Tuning an antibody Fv against mannose-1-phosphate guanylyltransferase 1

This site on bacterial mannose-1-phosphate guanylyltransferase 1 posed an awkward chemical problem. It consisted of loops in which a run of acidic residues lay beside tyrosines and other hydrophobic side chains. A binder had to cover the greasy parts without leaving carboxylates stripped of water and short of partners.

Target sequence: MARRGDSQQVRQVVKQLRDAGRKEAVEHTTGYRPWGEYVVLSEGERHKIKRITVVPGQRLSLQMHYHRSEHWVVVRGTARVTIGDEVRFVHENESAFVPKSTKHRLENPGKIPLEIIEVQNGEYLEEDDIIRFEDIYGR

Starting Fv: VH: QVQLVQSGAEVKKPGSSVKVSCKASGYTFTDYFIHWVRQAPGQGLEWIGVINPENGDAAYNQKFKGRATITADKSTSTAYMELSSLRSEDTAVYYCARLNPINGKATPILSVWGQGTLVTVSS VL: QIQLTQSPSSLSASVGDRVTITCSASSSISILYWYQQKPGKAPKAWIYKNSNLASGVPSRFSGSGSGTDYTLTISSLQPEDFATYYCQQNDGGTWTFGGGTKVEIK

Here is the predicted structure of the unmutated complex.
């Protein structure tokens, strides 16, 4: 079950992103997708931090990851999230947790861009650790 | 010893179904996904899909969606792949496989394979 | 889906030869895997994450490449290297394999 986030945790994540942007963020990887884009803000041996932007009315495919968990913090807009069998809304300054090997989907049902900070944690954080349950975009 | 043991060869008629089993041993069954891959005679490898045995969630290659059903029984540590509406081009060796750490690192490469199950579809 | 095209589909070479097998992706990927399969047996994991050898794989094997173009190289072919080699990717969440390259010893 996705949990509502702790405001202290949100502030810590925001501080870490500001520090990463000031210090060693010379070049960020940007990925463009039919639903929007992501920017890799920081990465290390066991973590990767992305900013994900989802265009109004769009969504990511229902997916899961074998080796990583994810924390999602909504910084703009409102997300409709699927985590396991539960569907709920996550509003600005709230968060959700995606356990390893758990199906999940991030959707923007709103009229403005949805922006989230995604913190990945695990033993293997490469982009090929993904199983998709739907082929919305022909991938 | 980590091991995947599959059910025996089957001969089927077009339009019927086949259900291949894959019994796991030597590890905690629910800790690893089980993949299914097939290989037609003289041909290459083709991914069918995958299951998370812990919760039963399965994902499929779009080519097989609607015909393939992958399931798992935690109580017997056994995964199953059922393929319906069989055609002659479904004649293949069907493998189950799972990930295993390589050099101490978890990676999404199939390193433990079952022995394969030949399914022959003949009219 | 991302298609993988291997070439050549088959080759014959002498013991001691340098052999190179290519795998081309229909769109850019970051990580590619290789499997070895001998007749009548299941595939074996051979090279993971482009260039890392699986346990027990001899050092005469190497992998390289990026983007759309990847290679497996055998620096000095040995009789036990007779097999079919498959590349594989899963960046898009749907696993695809190349068509295979059969290596025969003259």
């Amino acid at each position: 079950m996705a949990r509502r986030g702790d405001s202290q945790q949100v502030r810590q994540v925001v501080k870490q992103l500001r520090d990463a942007g000031r210090k060693e963020a010379v070049e960020h990887t940007t990925g463009y997708r039919p639903w929007g884009e992501y920017v890799v803000l920081s990465e290390g041996e066991r973590h990767k931090i992305k900013r994900i932007t989802v265009v109004p009315g769009q969504r990511l495919s229902l997916q899961m990851h074998y080796h990583r968990s994810e924390h999602w913090v909504v910084v703009r807009g409102t997300a409709r999230v699927t985590i396991g069998d539960e569907v709920r809304f996550v509003h600005e300054n709230e968060s959700a947790f995606v356990p390893k090997s758990t199906k999940h989907r991030l959707e923007n049902p709103g009229k403005i861009p949805l922006e989230i900070i995604e913190v990945q944690n695990g033993e293997y954080l490469e982009e090929d650790d993904i199983i998709r349950f739907e082929d919305i975009y022909g991938r | 010893q980590v091991q995947l043991v599959q059910s025996g060869a089957e001969v089927k008629k077009p339009g019927s179904s086949v259900k291949v089993s894959c019994k796991a041993s030597g590890y905690t069954f629910t800790d690893y996904f089980i993949h299914w891959v097939r290989q037609a005679p003289g041909q290459g490898l083709e991914w069918i899909g995958v299951i998370n045995p812990e919760n039963g969630d399965a994902a499929y290659n779009q080519k097989f969606k609607g015909r393939a059903t992958i399931t798992a029984d935690k109580s017997t540590s056994t995964a199953y792949m059922e393929l319906s509406s069989l055609r002659s081009e479904d004649t293949a060796v069907y493998y189950c496989a799972r990930l295993n750490p390589i050099n101490g690192k978890a990676t999404p490469i199939l390193s433990v394979w079952g022995q394969g199950t030949l399914v022959t579809v003949s009219s | 889906q991302i298609q993988l095209t291997q070439s050549p589909s088959s080759l014959s070479a002498s013991v001691g030869d340098r052999v190179t097998i290519t795998c081309s992706a229909s769109s850019s990927i970051s990580i590619l895997y290789w499997y070895q399969q001998k007749p009548g047996k299941a595939p074996k994991a051979w090279i993971y994450k482009n260039s890392n050898l699986a346990s027990g794989v001899p050092s005469r094997f190497s992998g390289s490449g990026s983007g759309t173009d990847y290679t497996l190289t055998i620096s000095s072919l040995q009789p036990e290297d007779f097999a079919t080699y498959y590349c594989q990717q899963n960046d898009g969440g749907t696993w695809t394999f190349g068509g295979g390259t059969k290596v025969e010893i003259k």

Each effect came from comparing predicted interfaces, so structures and outcomes alike were computed, not measured. Numbering is sequential along each chain, with binder residues marked VH or VL. The starting Fv served as the first working design.

1. VH P101R was evaluated, and this binder was predicted to bind more strongly than the working design. The CDR-H3 proline had made no lasting contact, whereas arginine formed a salt bridge with target E123. A positive side chain plausibly suited this acidic stretch, and the substitution was kept.

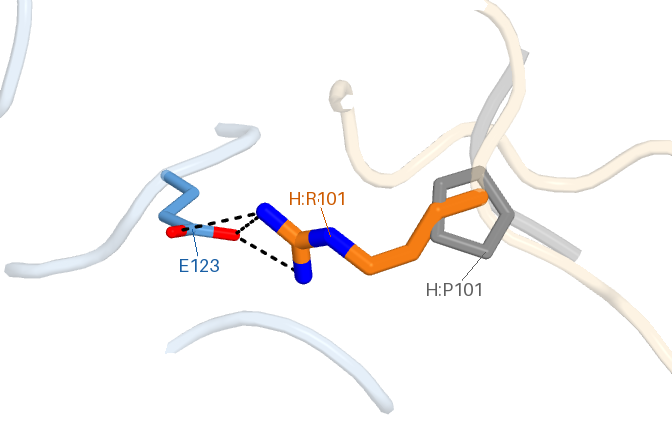
VH P101R near target E123, with the old side chain in gray, the new one in orange and the target in blue. Throughout, dashed lines are the polar contacts of just the one model drawn; some don't hold up in repeat predictions, and the text doesn't count them.

2. Our model suggested that VH R101Y severely hindered recognition of the target. Tyrosine removed the charge that had paired with target E123, and the complex could no longer be placed reliably. Proline had been uncharged too, so the bulky ring may have been an additional problem. Arginine stayed.

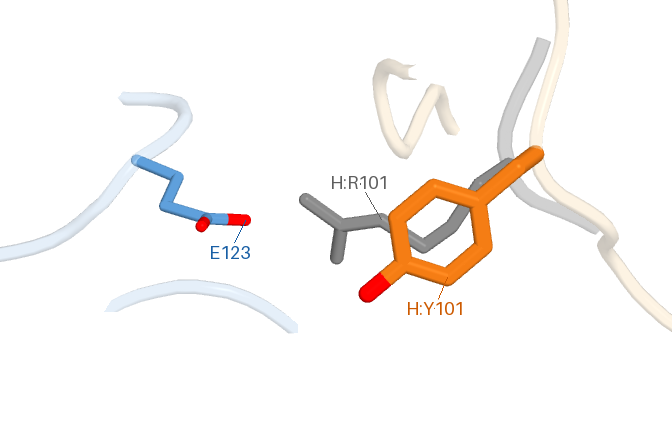
VH R101Y overlaid on the earlier design's pose, with target E123.

3. The predicted effect of VH R101K on binding was about neutral. Lysine held no persistent contact with target E123 or anything else on the target, yet matched arginine. Positive charge in this area may therefore have mattered more than the particular salt bridge. The working design kept arginine.

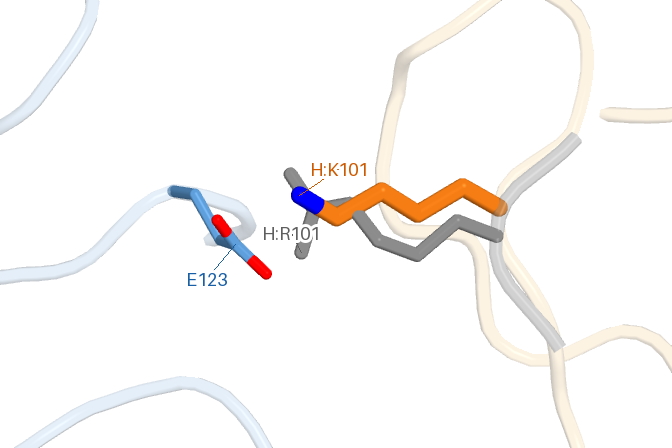
VH R101K with target E123.

4. Basically, VH F33Y pushed predicted binding sharply downward. The CDR-H1 phenylalanine had rested against target M64, Y66 and S101, and the variant gave no trustworthy binding geometry. Tyrosine adds only a hydroxyl, which may have been crowded or buried without a partner. Phenylalanine was retained.

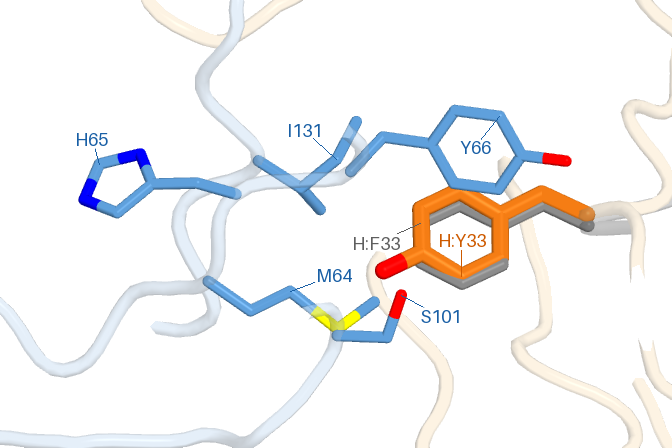
VH F33Y overlaid on the earlier design's pose, with target M64, H65, Y66, S101 and I131.

5. VL W95F appeared beneficial to binding in the model. Both rings at this CDR-L3 position only grazed target I131, so the contacts did not explain the gain. The smaller phenylalanine was carried forward.

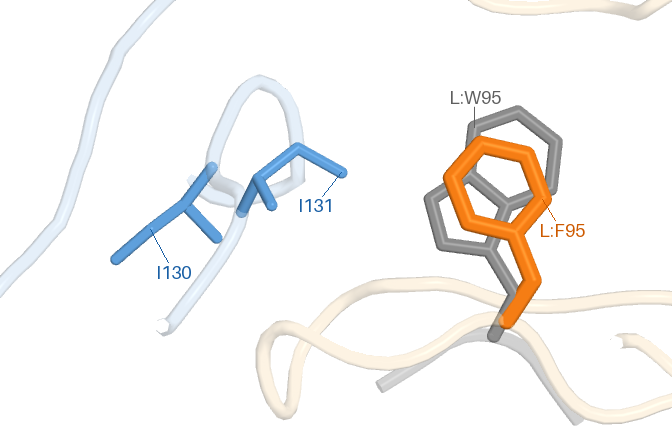
VL W95F with target I130 and I131.

6. From what the model said, VL G92Y likely diminished binding. The CDR-L3 glycine had hydrogen-bonded through its backbone to target R132, while tyrosine merely brushed that residue. Glycine allows backbone shapes that other residues resist, and the bond may have depended on one. Glycine stayed.

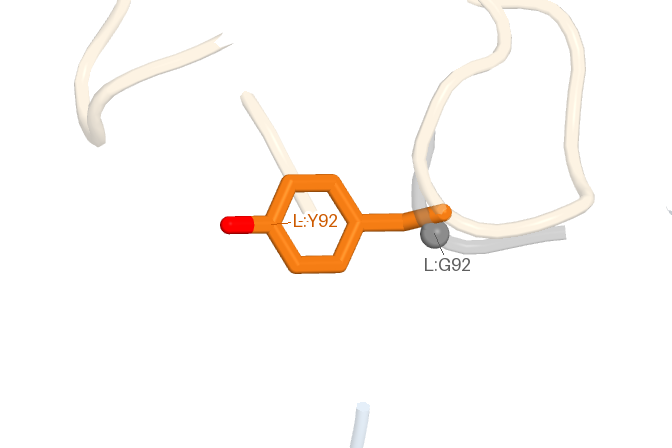
VL G92Y, with no target residue close enough to be drawn.

7. When VL N90R was evaluated, the binder was predicted to bind far more weakly than the working design. The CDR-L3 asparagine had hydrogen-bonded to the backbone of target D128, and with arginine no dependable pose emerged. Despite the nearby acids, a long charged side chain probably did not fit where a short amide had. The substitution was dropped.

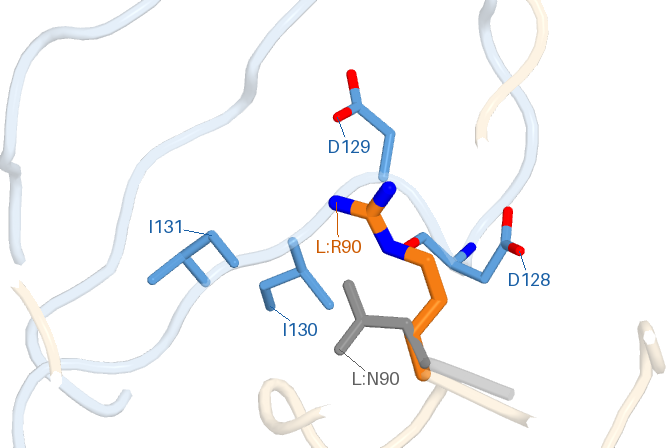
VL N90R with target D128, D129, I130 and I131.

8. Our model suggested that VH P108M greatly enhanced recognition of the target. The CDR-H3 proline had leaned on target Y124, and methionine kept that contact while reaching target Y66, D128 and D129. Nearby, VH A106 gained packing against target Y124 and the VH T107 backbone hydrogen-bonded to target H67, although VH N52 lost touch with target M64. The longer, flexible side chain probably filled space between the target loops, and removing proline may have let CDR-H3 settle. Methionine joined the working design.

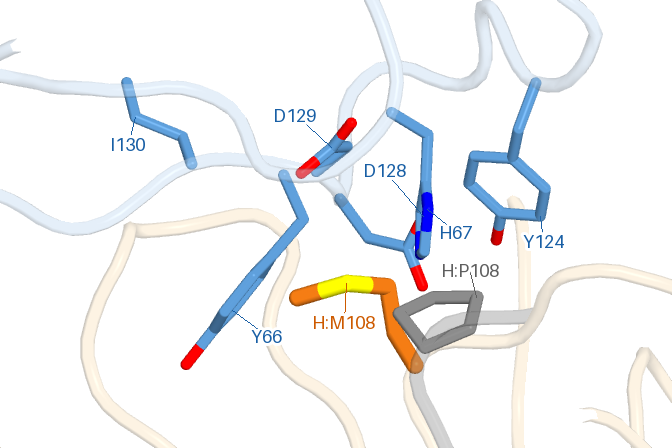
VH P108M with target Y66, H67, Y124, D128, D129 and I130.

9. The computed effect of VH N100G on binding was essentially neutral. Neither residue at this CDR-H3 position engaged the target consistently. VH A106 lost its new contact with target Y124, which suggested that this contact contributed little by itself. Asparagine remained.

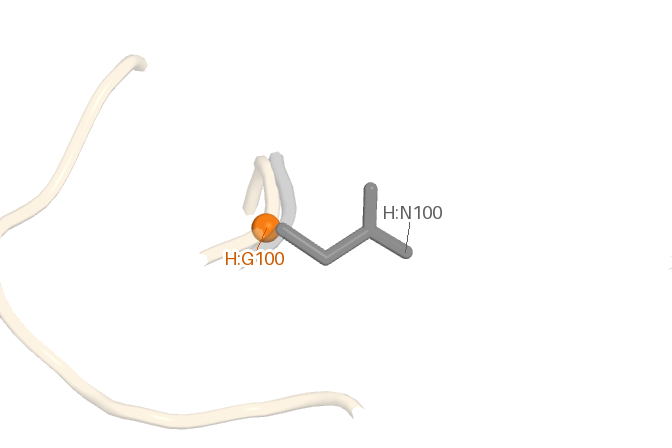
VH N100G, with no target residue near enough to show.

10. Basically, VH F33M left predicted binding where it was. Methionine still lay against target M64 and Y66, though no longer against S101. Set beside the tyrosine result, this suggested that the position needed nonpolar packing more than an aromatic ring. Phenylalanine stayed.

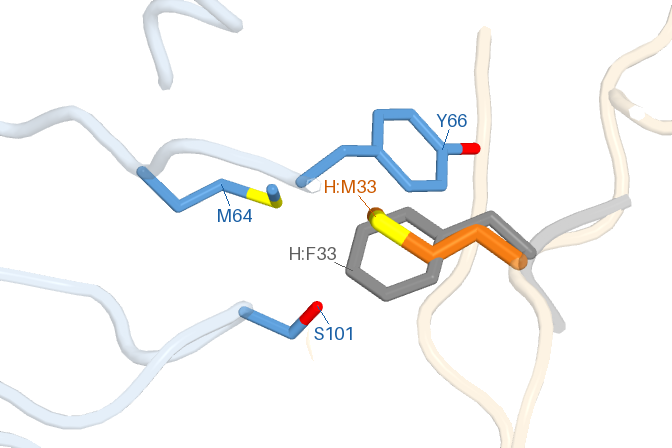
VH F33M with target M64, Y66 and S101.

11. VL D91N appeared inconsequential for modelled binding. The CDR-L3 aspartate had sat close to another negative charge, target D128, whereas asparagine made glancing contact with target E127, D128 and I130. Removing the charge brought no clear gain, so any repulsion was perhaps mild. Aspartate was kept.

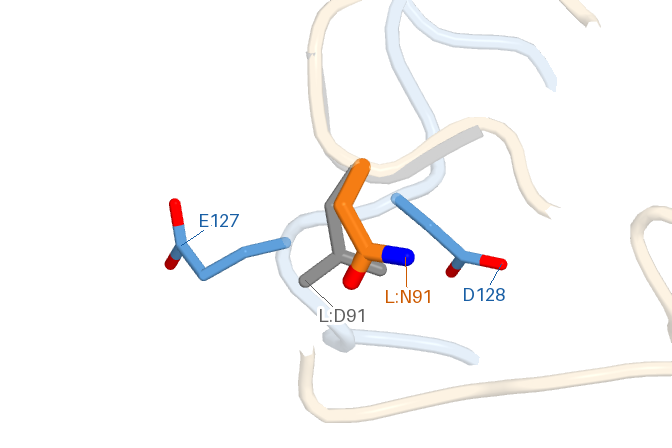
VL D91N with target E127 and D128.

12. From what the model said, VL Y33T likely had little effect on binding. The CDR-L1 tyrosine had hydrogen-bonded to target Y124 and D128, and the shorter threonine made no stable contact. Those bonds may have been worth little more than bonds to water. The working design retained tyrosine.

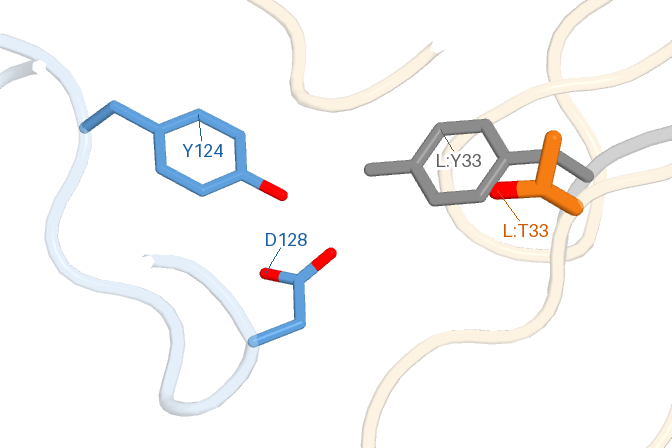
VL Y33T with target Y124 and D128.

13. VH N55S was evaluated, and this binder was expected to bind more strongly than the working design. Neither residue at this CDR-H2 position held on to the target, but nearby VH N52 regained its packing against target M64. The benefit may thus have come indirectly, through the shape of the loop. Serine was adopted.

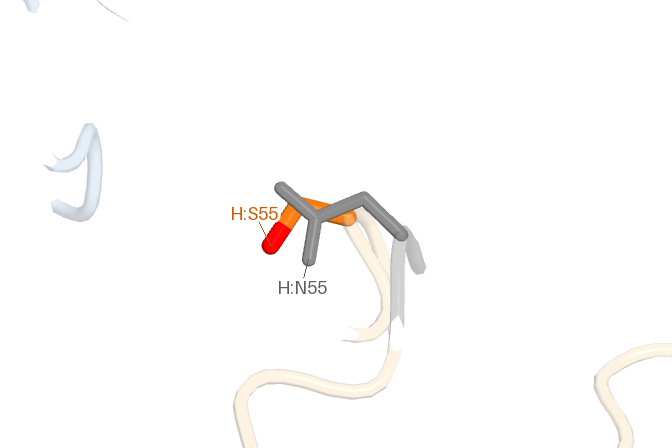
VH N55S, with no target residue within drawing distance.

14. Our model suggested that VL D91Y did not appreciably affect recognition of the target. Tyrosine removed the like charge beside target D128 and lay against target E127. Elsewhere, framework residue VH K65 gained a hydrogen bond to the backbone of target F133, while VL K49 lost packing against target E126. These changes may have offset each other, and aspartate stayed.

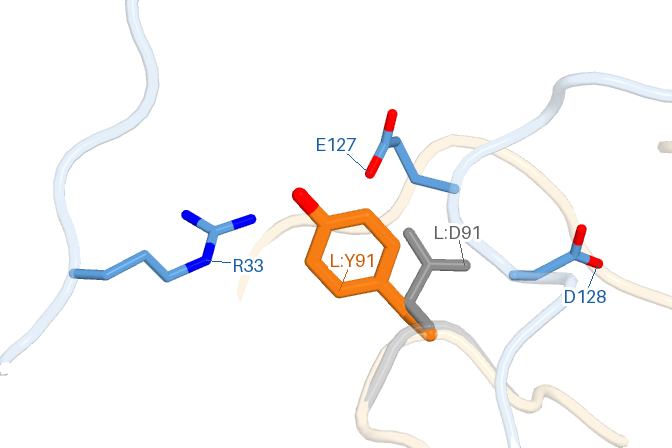
VL D91Y with target R33, E127 and D128.

The best design came from round 13 and combined VH N55S/P101R/P108M with VL W95F. It was predicted to bind far better than the starting Fv, with a confidently modelled interface.

Final Fv: VH: QVQLVQSGAEVKKPGSSVKVSCKASGYTFTDYFIHWVRQAPGQGLEWIGVINPESGDAAYNQKFKGRATITADKSTSTAYMELSSLRSEDTAVYYCARLNRINGKATMILSVWGQGTLVTVSS VL: QIQLTQSPSSLSASVGDRVTITCSASSSISILYWYQQKPGKAPKAWIYKNSNLASGVPSRFSGSGSGTDYTLTISSLQPEDFATYYCQQNDGGTFTFGGGTKVEIK

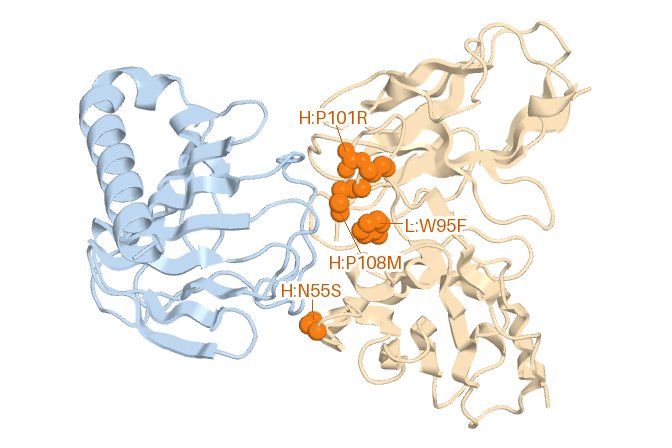
The whole final complex, with the target in pale blue, the binder in pale orange and side chains that differ from the start as orange spheres.

Overall, the predictions favored nonpolar packing around target M64, Y66 and Y124. That meant methionine at VH 108 and phenylalanine or methionine at VH 33. They also favored arginine or lysine at VH 101 near target E123, and in CDR-L3 a short amide at VL 90 and glycine at VL 92, both involved in backbone hydrogen bonds. Serine at VH 55 and phenylalanine at VL 95 were preferred for less clear reasons.

The final model also had VH H35 and L99 against target Y66, and salt bridges from VH D57 to target K103 and from VL K49 to target E126, but these positions were never varied. VH 100, VL 33 and VL 91 tolerated the substitutions tried without gaining from them. The predictions argued against tyrosine at VH 33, VH 101 or VL 92, and against arginine at VL 90, however inviting the neighboring acids looked.